# Substitutions in a minibinder against archease

The target is the protein archease, from Archaea.

Target sequence: MPYRYLEDIATADAAFEVEGKTLEELFRDAAIATFEVMADTGTVKPEVTREIELENEDVDNLLFDWLSELVYLKDAESLIFSRFDVNIRKNDAYKLKATVSGEPINQREHSLRSDVKAVTYHMFEVKKTGENWTARVVLDI

Starting binder sequence: MEEAIREAREVLREMEEFVRRYDFTEREYYIYLHLFPRYIYGTLRRLKKEYPPEVLERLVVIYEGIIRQFQELVEELIRRYRAR

Here is the predicted structure of the unmutated complex.
Amino acid sequence: MPYRYLEDIATADAAFEVEGKTLEELFRDAAIATFEVMADTGTVKPEVTREIELENEDVDNLLFDWLSELVYLKDAESLIFSRFDVNIRKNDAYKLKATVSGEPINQREHSLRSDVKAVTYHMFEVKKTGENWTARVVLDI
Amino acid sequence: MEEAIREAREVLREMEEFVRRYDFTEREYYIYLHLFPRYIYGTLRRLKKEYPPEVLERLVVIYEGIIRQFQELVEELIRRYRAR
């Protein structure tokens, strides 16, 4: 598992750490960790696709915006995502282009768990250690 | 610290008035539901330079409460929209 949930956090929150060799891996796996809070993504068919483009000078702000956009789309469009194809380039700023896929929420087919209300800034961190990227994220559930 | 809290509460009051005043679609309510936390946490990022960690921790708790209050309002407005 490229991510692990943190059990020391308050019971009204979910938290995880994620590690990746690339920003694309980090962002993809952070998205998976976020949606696994809400459902068994293995039960989610990648039938509906959305495209996301984001830009930020700071990678931590980009990750925050990335996860927040996914949670927004989940609510606004009643979707659960299970596939995340992320491309990130850095010129002057970090530019993210992603294709995310899933399907409408189905309480009978999806093993729904907790709802994610928001990504929080609580203990939020992205850093590069050696050649790896790590992030810590706390979610409001 | 007191000024930052007052400013955040003023933004809360203004946004509460805004979302109550207009009859938005469900999608529009979700837009504001998610934008408000992003805005409030955005202001906290700038304050990291001004305050020691223990003060920032207290600000985060207070800001989370402000965010929760707005979210509860918008969630109620969404429920009312769906009941129409």

All structures and changes in binding described here come from computation, not from measurement.

## Design 1: Gln71 to Arg and Leu77 to Arg

With arginine at positions 71 and 77 of binder helix 3, predicted affinity rises. Gln71 only grazes the target's Ala118 and Asp140, whereas Arg71 lies against target Lys117 and forms a salt bridge with Asp140. Binder Arg45 also gains a salt bridge, to target Asp65. Position 77 makes no lasting contact, so the longer, positive side chain at 71 is the likelier contributor, though it is not tested alone. This design becomes the current lead.

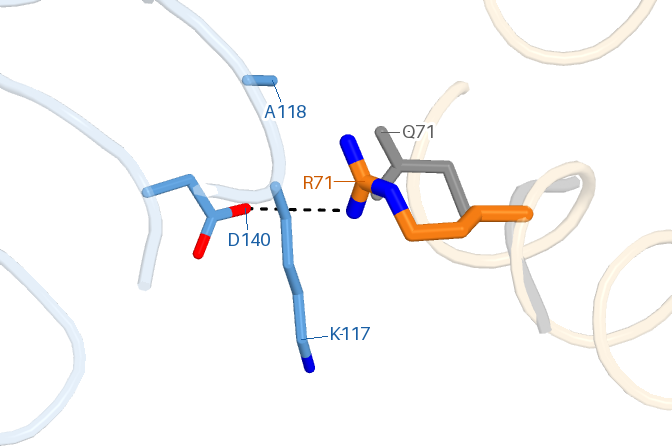
Gln71 to Arg, with the old side chain in gray, the new one in orange, and target Lys117, Ala118 and Asp140 in blue. Only one of the repeated predictions is pictured each time, with dashes for its possible hydrogen bonds; some don't hold up in repeat predictions, and the text doesn't count them.

## Design 2: Arg27 to His, Leu44 to Thr, Glu57 to Asp and Arg71 to Lys

These four substitutions are strongly disfavored by the calculation, which finds no reliable binding arrangement. In the current lead, Arg27 and Glu57 hardly reach the target, while Leu44 rests on target Tyr121 and Arg71 pairs with target Asp140. A small polar threonine and a shorter lysine might weaken those last contacts, but the cause cannot be assigned.

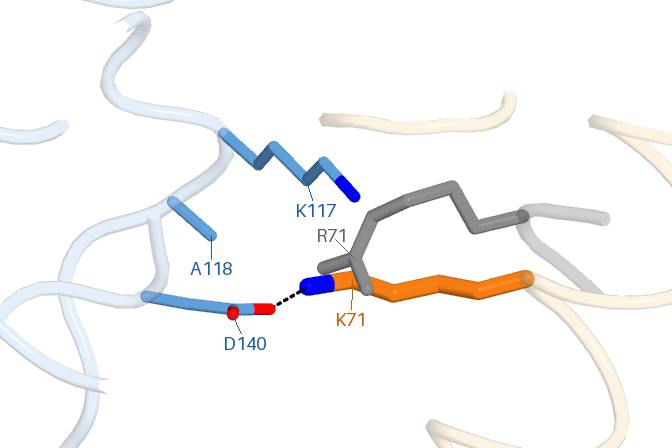
Arg71 to Lys, with target Lys117, Ala118 and Asp140.

## Design 3: Tyr30 to Asn

Changing Tyr30 to Asn in binder helix 2 makes predicted affinity fall sharply. The tyrosine lies against the target's Asp75 and Ala76, and with asparagine the binder can no longer be placed with confidence. Since nothing else changes, the broad aromatic side chain appears to anchor this end of the interface.

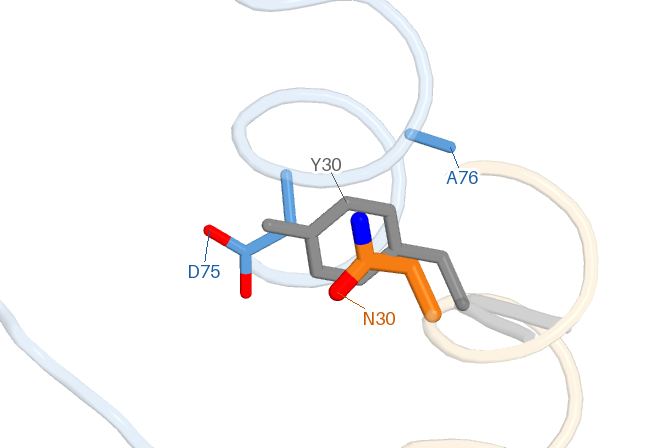
Tyr30 to Asn, with target Asp75 and Ala76.

## Design 4: Val60 to Asp and Arg71 to Gln

With this pair in helix 3, the binder is predicted to bind more weakly. Val60 sits against target Tyr121 and His122, whereas Asp60 offers a hydrogen bond to His122 instead. Returning position 71 to glutamine removes the salt bridge to target Asp140. Either the lost charge pair or the cost of a carboxylate in a formerly nonpolar contact could be responsible.

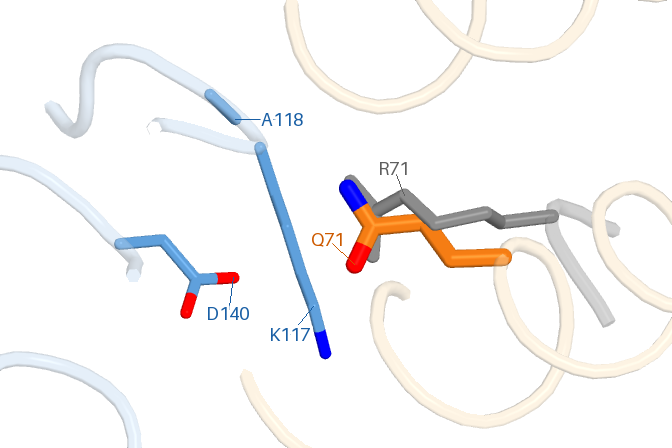
Arg71 to Gln, with target Lys117, Ala118 and Asp140.

## Design 5: Leu35 to Ala

Predicted binding is improved by Leu35 to Ala in binder helix 2. Neither side chain keeps in contact with the target, so the interface does not explain the gain. Ala35 is carried forward in the current lead.

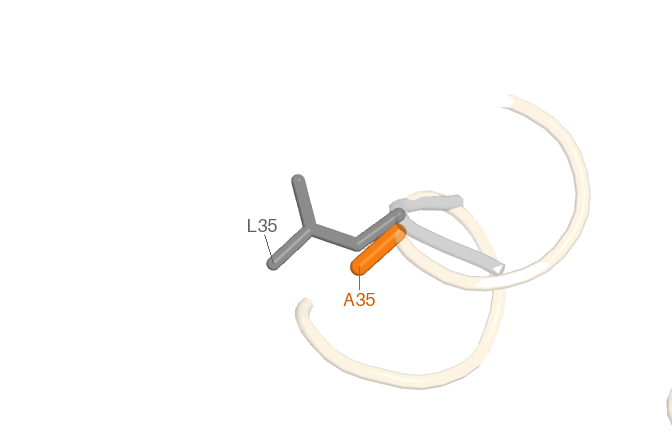
Leu35 to Ala, with no target residue near enough to draw.

## Design 6: Arg27 to Pro and Leu33 to Ala

Predicted affinity decreases with these helix 2 substitutions. Binder Arg27 skims the target's Tyr72, Ala76 and Glu77, and binder Leu33 skims its Asp75. Neither replacement keeps those light contacts. Proline also lacks a backbone NH and may disturb the helix locally.

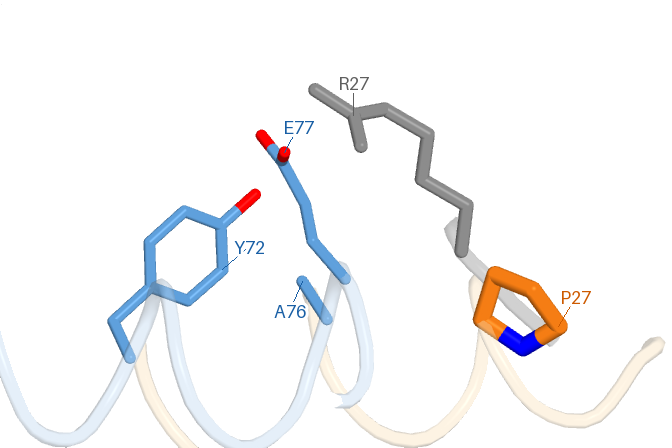
Arg27 to Pro, with target Tyr72, Ala76 and Glu77.

## Design 7: Tyr41 to Phe, Arg45 to Leu, Glu64 to His and Arg71 to Leu

Together, these substitutions greatly reduce predicted binding. The binder shifts, with Phe41 spreading over more of the surface around target Phe64 and Tyr121. Leu45 lies beside target Asp58, Asp60 and Asn61, without arginine's salt bridge to Asp65. In helix 3, His64 exchanges hydrogen bonds to target Thr120 and His122 for a backbone bond to Tyr121, and Leu71 meets target Ala118 instead of pairing with Asp140. Binder Lys48 also loses its bridge to target Asp60. The new nonpolar contact seems a poor trade for charge pairing on this acidic surface.

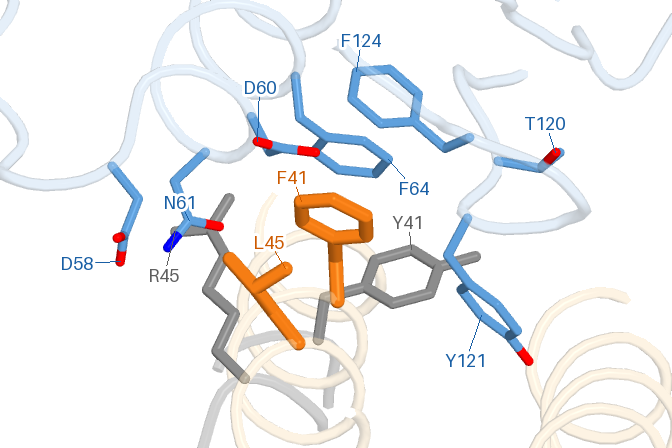
Tyr41 to Phe and Arg45 to Leu, with target Asp58, Asp60, Asn61, Phe64 and Tyr121 among those drawn.

## Design 8: Ile31 to Val, Arg45 to Lys, Lys48 to Ile and Val60 to Leu

Predicted affinity falls steeply for this combination, and no dependable model of the complex emerges. In the current lead, Arg45 and Lys48 pair with target Asp65 and Asp60, Ile31 brushes target Tyr72, and Val60 rests on target Tyr121. Isoleucine cannot form a salt bridge and lysine has fewer hydrogen-bond donors than arginine, but any of the four changes could matter.

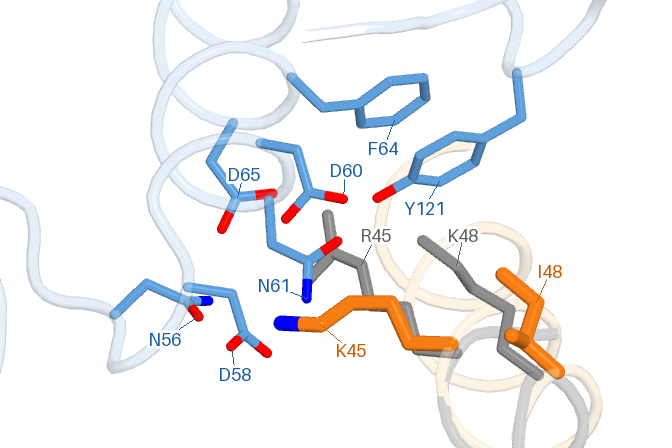
Arg45 to Lys and Lys48 to Ile, laid onto the earlier design's pose, near target Asp60, Asn61, Asp65 and Tyr121.

## Design 9: Lys48 to Leu and Val60 to Pro

The calculation strongly disfavors this pair. Leu48 leans on target Tyr121 in place of lysine's salt bridge to target Asp60, and Pro60 loses valine's contact with that tyrosine. Some contacts appear elsewhere, but binder Arg45 loses its bridge to target Asp65. Both the missing charge pairs and a proline in helix 3 are plausible causes.

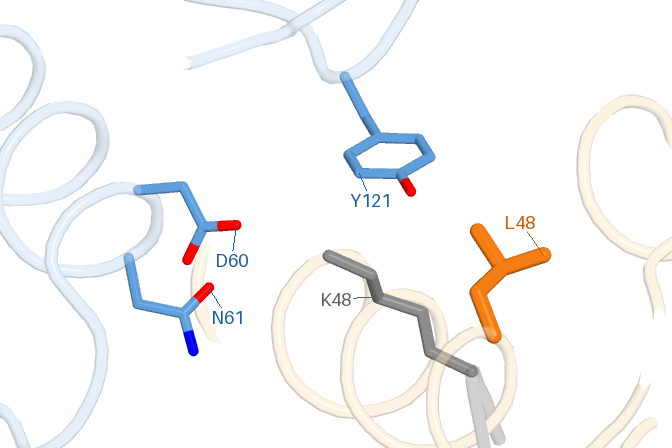
Lys48 to Leu, with target Asp60, Asn61 and Tyr121.

## Design 10: Tyr30 to Asn and Tyr41 to Ile

Without these two helix 2 tyrosines, the design is predicted to bind much more weakly. Asn30 reaches target Asp75 but not Ala76, while Ile41 still meets target Phe64 and Tyr121. Binder Glu64 no longer rests against target Thr120. Asn30 alone is already very costly in design 3, so this result says little about isoleucine at 41.

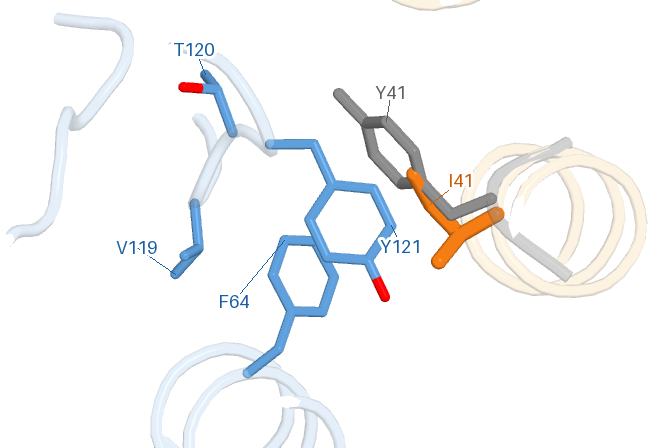
Tyr41 to Ile, with target Phe64, Val119, Thr120 and Tyr121.

## Design 11: Pro37 to Met

Pro37 to Met brings a large increase in predicted affinity. The proline has no persistent target contact, and methionine only brushes the target's Lys117 and Ala118. Binder Glu64 even loses a hydrogen bond to the backbone of target His122. The contacts hardly account for the gain, which may instead come from removing a proline that interrupts the backbone hydrogen bonding of helix 2. This design becomes the current lead.

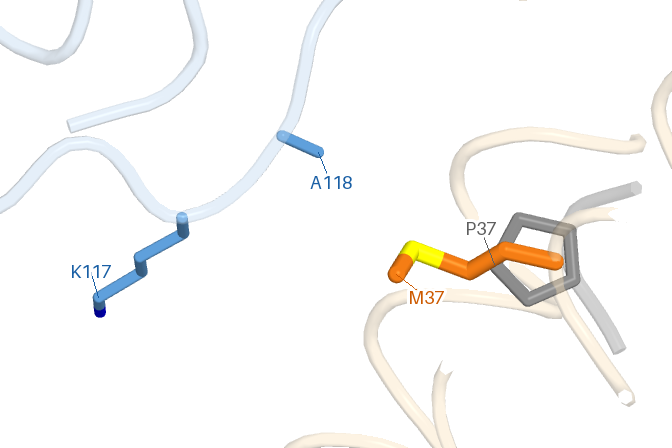
Pro37 to Met, with target Lys117 and Ala118.

## Design 12: His34 to Val, Arg45 to Val, Val60 to Leu and Arg71 to Asp

Predicted binding is greatly reduced by this set. Binder His34 fits against target Val71 and Tyr72 and hydrogen-bonds to Asp75, whereas Val34 scarcely reaches the target. The binder moves, and although Val45 and Leu60 both contact target Tyr121, position 45 loses its hydrogen bonds and salt bridge. Asp71 makes no stable contact, perhaps because target Asp140 repels it. As in design 7, nonpolar contact does not appear to replace the polar links.

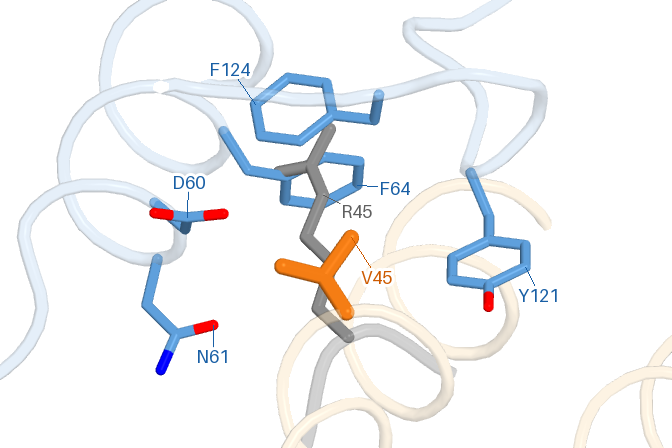
Arg45 to Val, with the old binder laid onto the new pose, and target Asp60, Asn61, Phe64, Tyr121 and Phe124.

## Design 13: Ile40 to Leu, Thr43 to Arg, Gln69 to Glu and Tyr81 to Arg

With these four substitutions in helices 2 and 3, the binder is predicted to bind more tightly. None of the positions consistently touches the target, before or after, but binder Glu75 gains a salt bridge to target Lys117. The effect is presumably indirect and cannot be credited to any one change. All four join the current lead.

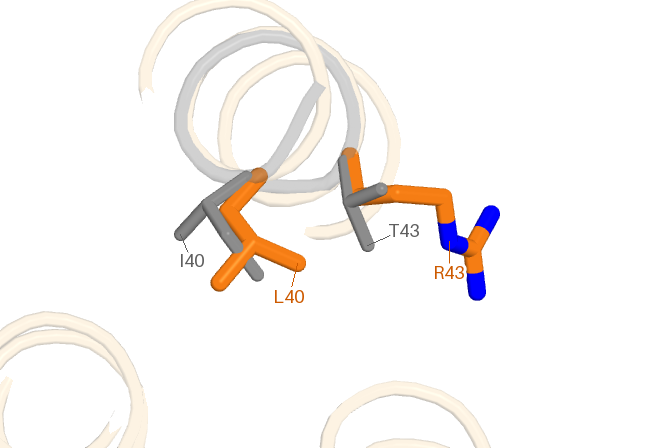
Ile40 to Leu and Thr43 to Arg, with no target residue near enough to draw.

## Design 14: Tyr30 to Arg and Arg71 to Ser

This pair is disfavored by the calculation. Arg30 forms salt bridges with target Asp75 and Asp115, but gives up tyrosine's contact with Ala76 and approaches the like charge of target Lys74. Ser71 cannot keep the bridge to target Asp140. Among other rearrangements, binder Ile31 and Leu44 slip off target Tyr72 and Tyr121. The new charge pairs apparently do not cover these losses.

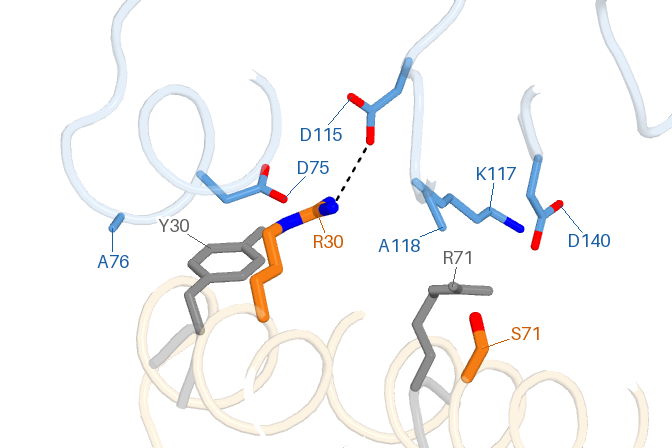
Tyr30 to Arg and Arg71 to Ser, with target Asp75, Ala76, Asp115, Lys117, Ala118 and Asp140.

## Design 15: Glu64 to Val

When Glu64 in binder helix 3 becomes Val, predicted affinity falls. Valine still touches target Thr120, but its side chain cannot accept glutamate's hydrogen bond from the backbone of target Tyr121. Binder Arg68 gains a bridge to target Asp13, while Leu44 loses contact with target Tyr121 and Arg45 loses its hydrogen bond to target Asn61. The glutamate may help hold this target loop in register with the binder.

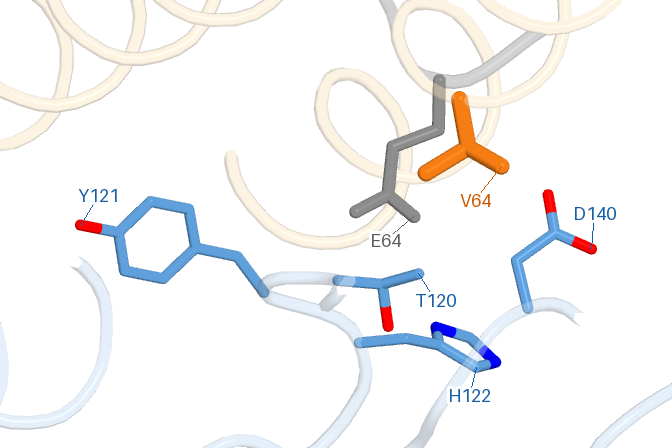
Glu64 to Val, with target Thr120, Tyr121, His122 and Asp140.

## Design 16: Met37 to Lys and Arg45 to Phe

These helix 2 substitutions reduce predicted binding. Lys37 just reaches target Lys117, which shares its charge. Phe45 lies against target Asn61, Phe64 and Tyr121, but cannot supply arginine's hydrogen bonds or its bridge to Asp65. Binder His34 switches its hydrogen bond from target Asp75 to target Glu69. New polar contacts from binder Lys48 and Lys49 seem insufficient to compensate.

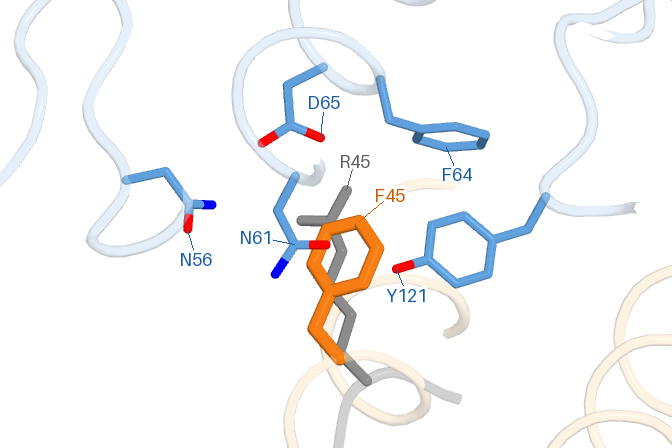
Arg45 to Phe, with target Asn56, Asn61, Phe64, Asp65 and Tyr121.

## Design 17: Tyr30 to Lys and Arg45 to Tyr

Predicted affinity decreases sharply with this pair. Lys30 hydrogen-bonds to the backbone of target Asp75 but leaves Ala76 uncovered. Tyr45 bonds to target Asp58 and still touches Asn61, yet arginine's links to Asp65 and Tyr121 are gone, as is the bridge from binder Glu75 to target Lys117. Both substitutions may contribute, and neither is kept.

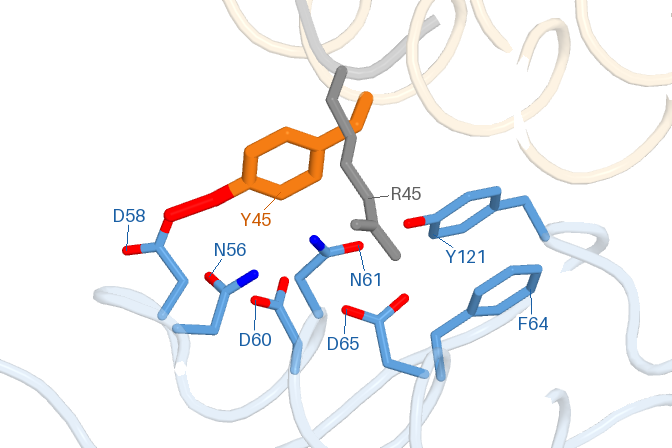
Arg45 to Tyr, with target Asp58, Asn61, Asp65 and Tyr121 among those drawn.

## The final binder

Design 13 is the best overall and is predicted to bind far more tightly than the starting binder, with a confidently modelled interface. It carries Leu35 to Ala, Pro37 to Met, Ile40 to Leu, Thr43 to Arg, Gln69 to Glu, Gln71 to Arg, Leu77 to Arg and Tyr81 to Arg.

Final sequence: MEEAIREAREVLREMEEFVRRYDFTEREYYIYLHAFMRYLYGRLRRLKKEYPPEVLERLVVIYEGIIREFRELVEERIRRRRAR

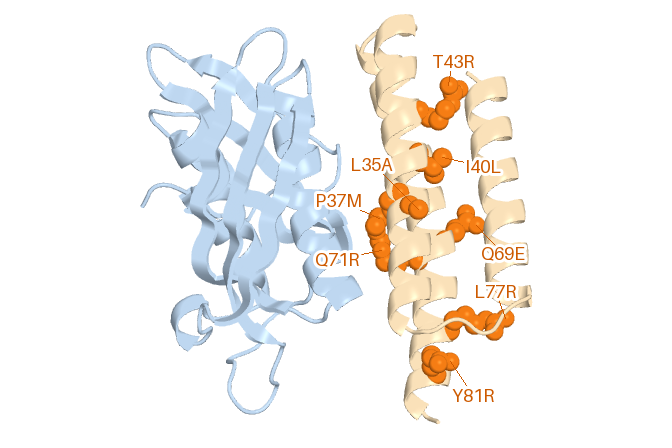
The final complex, with the target in pale blue, the binder in pale orange, and side chains that differ from the start as orange spheres.

## What the predictions favor against archease

The predictions favor an aromatic side chain at binder position 30, over target Asp75 and Ala76, and a hydrogen-bond acceptor such as glutamate at 64, facing the backbone of target Tyr121. Single substitutions support both. They also favor arginine at 45 and 71 and lysine at 48, opposite target Asp65, Asp140 and Asp60 respectively. Every design that replaces one of these does worse, though always alongside other changes.

In the favored model, binder Ile31 and His34 cover target Tyr72, while binder Tyr41, Leu44 and Val60 give target Tyr121 aromatic and aliphatic neighbors. None of these is tested alone. Positions with little or no contact matter too: the largest predicted gain comes from exchanging a proline in helix 2 for methionine.

The calculations argue against prolines in the binding helices, a small polar residue at 30, and trading salt bridges to the target's aspartates for nonpolar contact.